Student: A methionine on a helix of bacterial arsenate reductase (glutaredoxin) lies in the middle of the site this nanobody is designed against.

The target sequence is: MQDIQIWHNQNCSKSQDAMALLDMKDIKAKVRNYLEDSPTKAELKDVLKKLNIKAKELIRDNEELYVTLDLENENDEEKLIDIMVQNPILIQRPIIIKGQKAVIARPIENLKELLNEF

The starting nanobody is: QVQLVESGGGLVQAGGSLRLSCAASGLTSSINGMAWFRRAPGKEREFVAAITFRRGLTYYADSVKGRFTISRDHAKNTVSLQMNSLRPEDTAVYYCAAVDARGFGGPSDASGYNYWGQGTRVTVSA

Co-folded model of the target and the binder:
């Protein structure tokens, strides 16, 4: 079985749902509490590649900082990544990483599909 | 094969308490989580509470948070539901459910559970 990692926020209902699904399928996953153990720039670039999305697609647009920093109008990929490194609350959760693939479990069906690829 | 048997149902006055139990038998080592659902007369089955076996995570419907507690006795293959501060709207048949690795769903999704008990009736009188 490939190693599975989840970037988890215990205060997020979607993140809790993903944790429960992994437990109920008896999947041992490495839990990254990414708000306390912040990802490096290299880790963010790696997860964006596995998600196959641009940095702006990973940013939570309902955060106050999104408006304060005018991220809607920011298109510099490296700058957006640096902003997420400095402000991990902006990173969308939960992210589940399985080998060379990753999903954001919004909706939870994304995680179900990732697990069904076995 | 897994069989689930509920017990502990009955008649209780509002404000009272009941403890439901669900005993699992058969190939129980494959069970990864268990839950309680309920069906009130004329209504669809609704989620009450769930517990996962790997991490012991617990989940509750909003309507029962703070009043109901799900727990597991690993040594006896039993999951219990302690129901306090009961209300007439808690009147229902309570079903135990269990999931193995083939199950697909979050803790509140009835379609994700592979095994179901026959139910135990709880009646809460005003």
């Amino acid at each position: 079985m490939q190693d599975i990692q989840i970037w988890h926020n215990q205060n997020c209902s979607k993140s809790q749902d993903a944790m429960a699904l992994l437990d109920m399928k008896d999947i041992k996953a490495k839990v990254r509490n990414y708000l306390e153990d912040s990802p490096t720039k290299a880790e963010l670039k790696d997860v964006l590649k596995k998600l196959n999305i641009k940095a702006k697609e990973l940013i939570r647009d309902n955060e106050e900082l999104y408006v304060t920093l005018d991220l809607e109008n920011e298109n510099d990929e490296e700058k957006l990544i640096d902003i997420m490194v400095q402000n991990p609350i902006l990173i969308q959760r939960p992210i589940i990483i399985k080998g060379q693939k990753a999903v954001i479990a919004r909706p939870i069906e994304n995680l179900k599909e990732l697990l069904n690829e076995f | 094969q897994v069989q689930l048997v509920e017990s502990g149902g009955g008649l209780v006055q509002a404000g009272g308490s009941l403890r439901l139990s669900c005993a699992a038998s058969g190939l129980t080592s494959s069970i990864n989580g268990m839950a309680w659902f309920r069906r009130a007369p004329g209504k669809e089955r609704e989620f009450v509470a769930a517990i996962t076996f790997r991490r012991g995570l617990t989940y509750y419907a909003d309507s029962v948070k703070g009043r109901f507690t799900i727990s597991r006795d690993h040594a006896k293959n039993t999951v219990s539901l302690q129901m306090n501060s009961l209300r007439p709207e808690d009147t229902a048949v309570y079903y135990c459910a269990a999931v193995d690795a083939r199950g697909f769903g979050g803790p509140s999704d009835a379609s994700g559970y592979n095994y179901w008990g026959q139910g135990t009736r709880v009646t809460v009188s005003a």

Numbering sequentially along each chain, how do they meet?

Tutor: Every structure and outcome here is a computed prediction, and real binding may differ. That methionine, target M24, is surrounded by binder N32 in CDR1, T52 in CDR2, and V99 and Y113 in CDR3. Nearby, binder R54 and R55 form salt bridges with target D26 and D23, respectively.

Student: What does G105S, in CDR3, do in the first round?

Tutor: It is predicted to stabilize the complex, so this variant becomes the incumbent, the design that later changes build on. The glycine grazes target L21, M24 and K112, while the serine grazes D17, I108 and K112. The nanobody shifts, bringing its A101 against target M24 and its F104 against target A20, though CDR2 loses hydrogen bonds. The benefit may come from that repositioning.

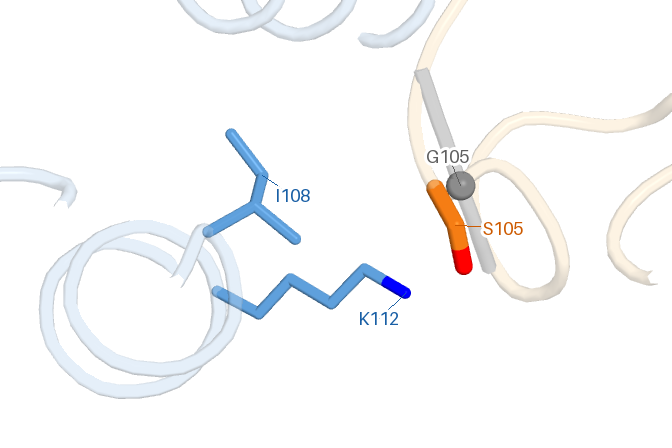
G105S near target I108 and K112, with the old side chain gray, the new one orange and target residues blue. Dashes in these pictures mark polar contacts in a single prediction; only those that persist from model to model count as bonds in the text.

Student: And G33L, in CDR1?

Tutor: The modelled interaction is about as strong as before, so glycine stays. Leucine rests against target M24, which glycine hardly reaches, but binder T52 and V99 lose their packing there. It seems to trade one contact for others.

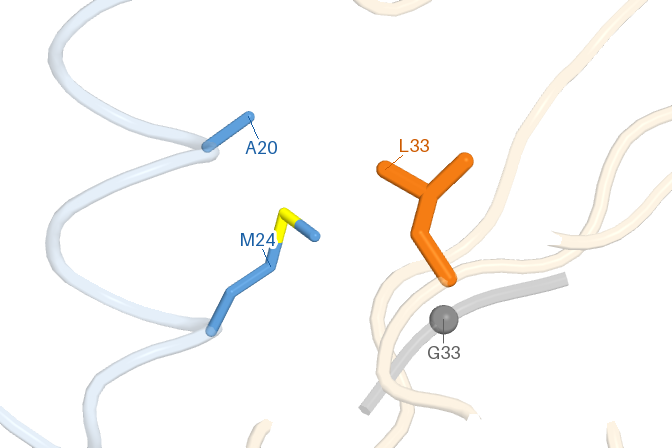
G33L beside target A20 and M24.

Student: What about F53K, in CDR2?

Tutor: That is predicted to destabilize the complex and is dropped. Phenylalanine only brushes target D23, and the lysine variant cannot be placed reliably, so the contacts don't explain the loss.

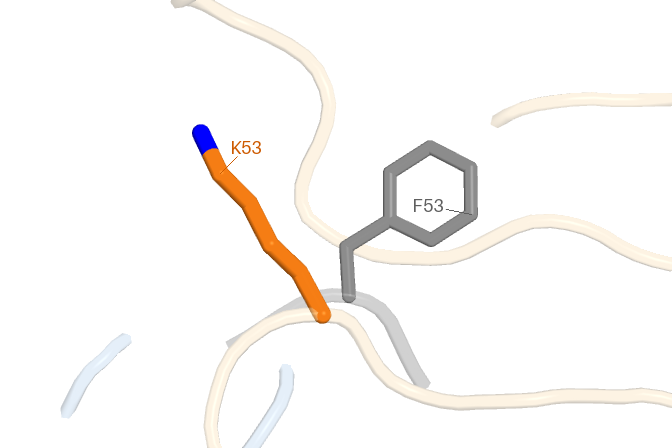
F53K, with no target residue near enough to draw.

Student: How does G106A, in CDR3, fare?

Tutor: The modelled interaction gets stronger, and the change joins the incumbent. Both residues merely skim target D17. Elsewhere, binder R55 and Y59 regain hydrogen bonds to the target backbone, while some packing is lost. Alanine may steady the loop, since it allows fewer backbone shapes than glycine.

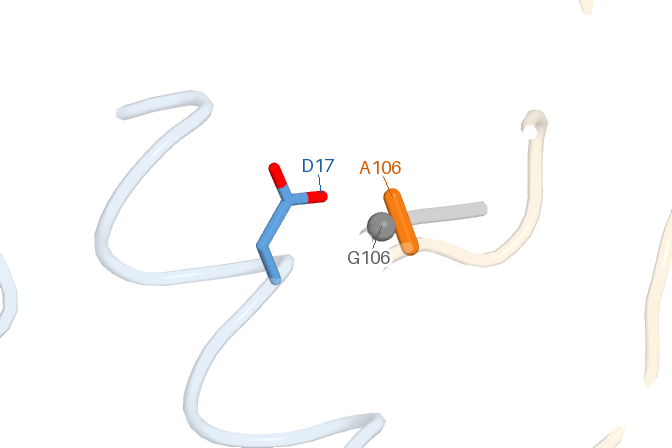
G106A next to target D17.

Student: What happens with T52Y, in CDR2?

Tutor: A large destabilization is predicted, so threonine remains. It hydrogen-bonds to target D23 and fits against D23 and M24. With tyrosine, no dependable arrangement emerges, perhaps because the ring is too big for that space.

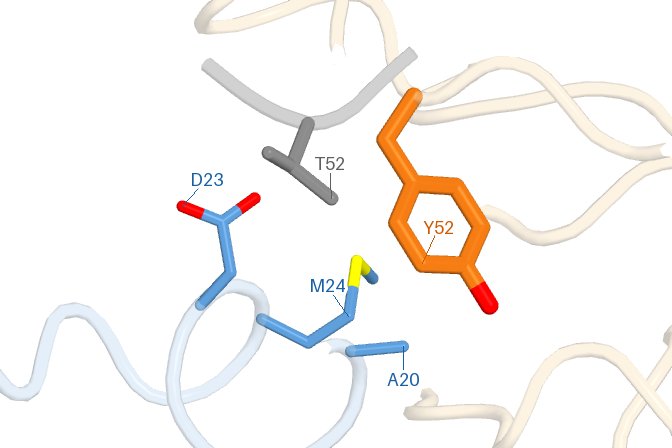
T52Y with target A20, D23 and M24.

Student: And S105K, back in CDR3?

Tutor: The modelled interaction weakens, and serine is retained. In the incumbent, it now hydrogen-bonds to target K112. Lysine gives up that bond, only grazing target I108 and K112, and the neighboring positive charges may repel.

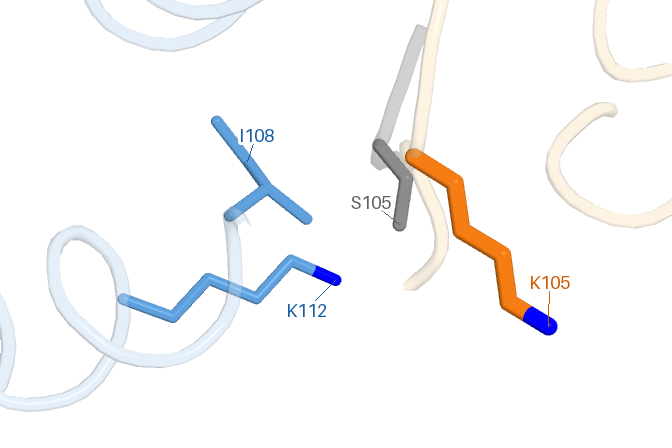
S105K near target I108 and K112.

Student: What does F104M do next door?

Tutor: It is predicted to destabilize the complex greatly and is set aside. The phenylalanine ring lies on a hydrophobic patch of target A20, L21 and M24. Methionine settles instead against target K25, L115 and N116, and binder S105 loses its hydrogen bond. A flexible chain seems a poor substitute for a flat ring here.

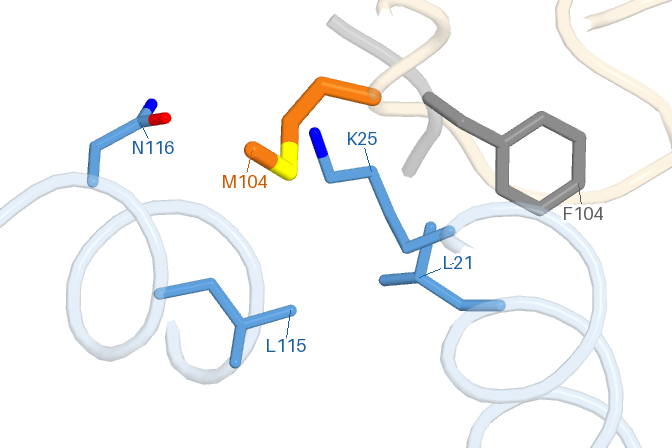
F104M with target L21, K25, L115 and N116.

Student: How about G33F, in CDR1?

Tutor: The modelled interaction gets far weaker, so the incumbent stands. Glycine sits just within reach of target M24, and the phenylalanine variant has no trustworthy placement. Since leucine is tolerated, the trouble may be the ring's greater bulk and rigidity.

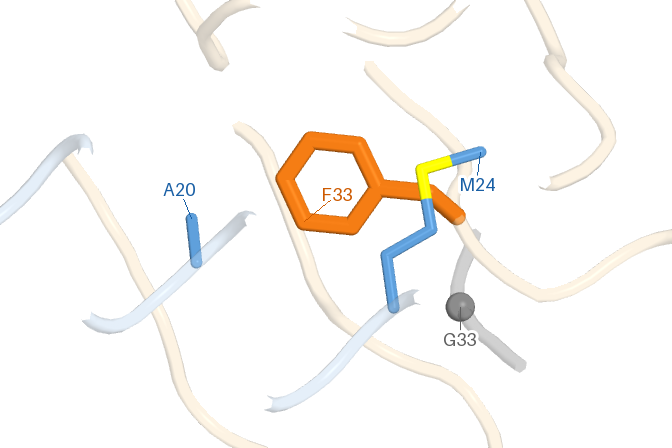
G33F beside target A20 and M24.

Student: What comes of P107I, in CDR3?

Tutor: This change is predicted to stabilize the complex and is carried forward. Proline leans on target A20, whereas isoleucine covers Q16, D17 and A20 and makes a backbone hydrogen bond to D17. Replacing proline frees a backbone NH, which plausibly helps alongside the broader packing. Some CDR2 contacts also rearrange.

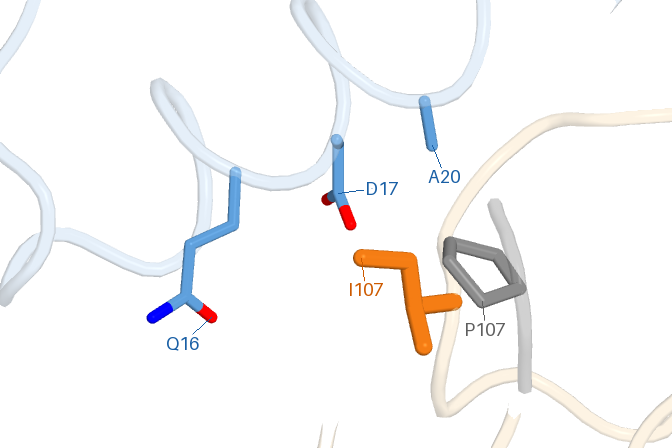
P107I with target Q16, D17 and A20.

Student: And F104Y, in the same loop?

Tutor: The modelled interaction weakens sharply, so phenylalanine stays. Tyrosine still meets target A20, L21 and M24, but the nanobody shifts, and this residue loses its packing on target D17 and its backbone hydrogen bond to target K112. The added hydroxyl is probably hard to accommodate.

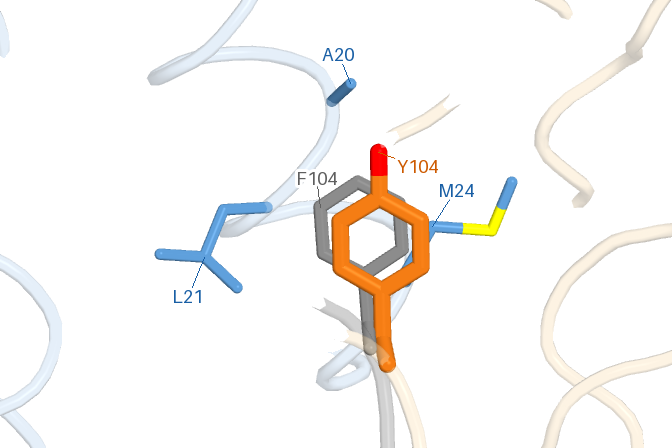
F104Y against target A20, L21 and M24.

Student: What does R54L do in CDR2?

Tutor: It is predicted to destabilize the complex severely and is not kept. Arginine has a salt bridge with target D26 and a backbone hydrogen bond to target D23. Leucine loses both, though it touches target D23, D26, I27 and K28. Nonpolar contact apparently cannot replace charge pairing on this acidic patch.

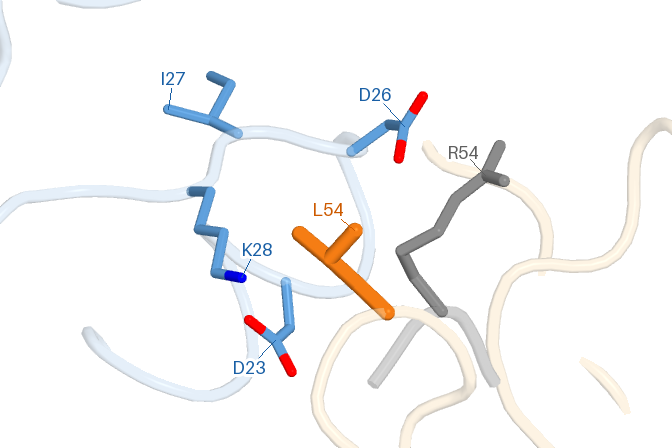
R54L with target D23, D26, I27 and K28.

Student: And its neighbor, R55L?

Tutor: Here the modelled interaction gets weaker, leaving the incumbent in place. Leucine preserves the packing and backbone hydrogen bond with target D23 but loses the salt bridge. Binder R54 picks up a bridge to that aspartate, which may cushion the loss.

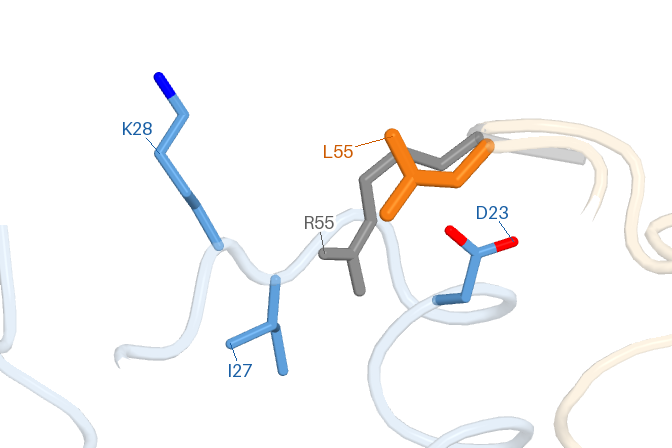
R55L with target D23, I27 and K28.

Student: How does I107L, in CDR3, compare?

Tutor: Predicted stability is essentially unchanged, so isoleucine remains. Leucine stops packing on target D17 but keeps the backbone hydrogen bond to it and still covers target Q16 and A20. That fits the idea that the backbone matters more than the exact branching.

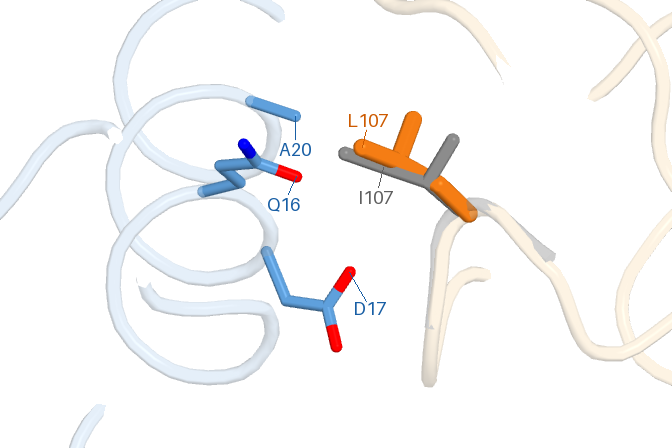
I107L with target Q16, D17 and A20.

Student: What about G103S, also in CDR3?

Tutor: The modelled interaction strengthens, making this the incumbent. Serine, like glycine, only brushes target K112, while binder T52 and R54 regain packing on target M24 and D23, respectively. An effect on loop shape is possible, but the local contacts don't settle it.

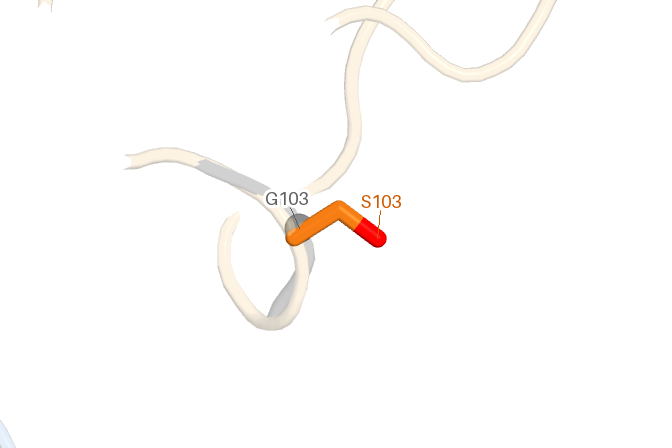
G103S, with no target residue close enough to show.

Student: And G56V, in CDR2?

Tutor: It makes little difference to predicted stability and is not adopted. Glycine lightly touches target D23, and valine has no consistent target contact. Binder T52 and R54 lose the packing they just regained, at no clear cost.

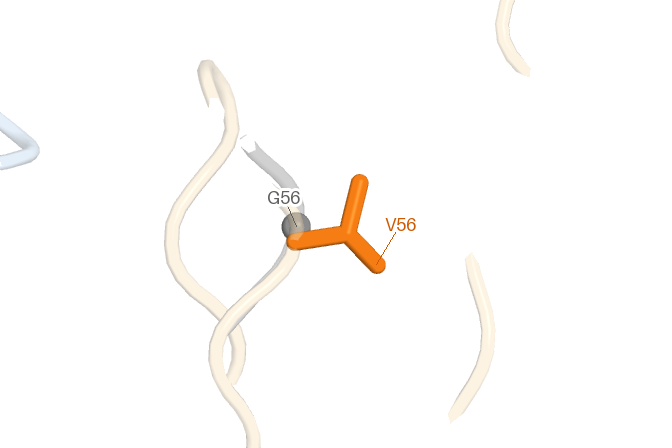
G56V, with no target residue within drawing range.

Student: Which design comes out best overall?

Tutor: The one with G103S+G105S+G106A+P107I. Its modelled interaction is far stronger than the starting design's, and its interface is predicted with confidence.

Its sequence is: QVQLVESGGGLVQAGGSLRLSCAASGLTSSINGMAWFRRAPGKEREFVAAITFRRGLTYYADSVKGRFTISRDHAKNTVSLQMNSLRPEDTAVYYCAAVDARSFSAISDASGYNYWGQGTRVTVSA

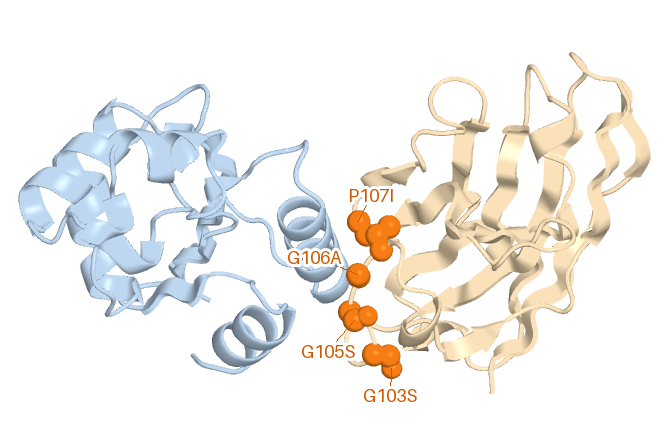
The whole final complex, with the target pale blue, the binder pale orange and the side chains of G103S+G105S+G106A+P107I as orange spheres.

Student: So what does this target want from a binder?

Tutor: The predictions favor hydrophobic cover over target A20, L21 and M24, centered on phenylalanine at binder position 104, with binder N32, V99 and A101 also enclosing the methionine. Beside it, target D23 and D26 call for arginines at binder 54 and 55 and a compact, hydrogen-bonding threonine at 52.

In CDR3, they favor isoleucine or leucine at 107, with its backbone bonded to target D17, and serine at 103 and 105 and alanine at 106 in place of glycine. They disfavor aromatic rings at binder 33 and 52, lysine at 53 or 105, leucine in place of either arginine, and methionine or even the closely related tyrosine at 104.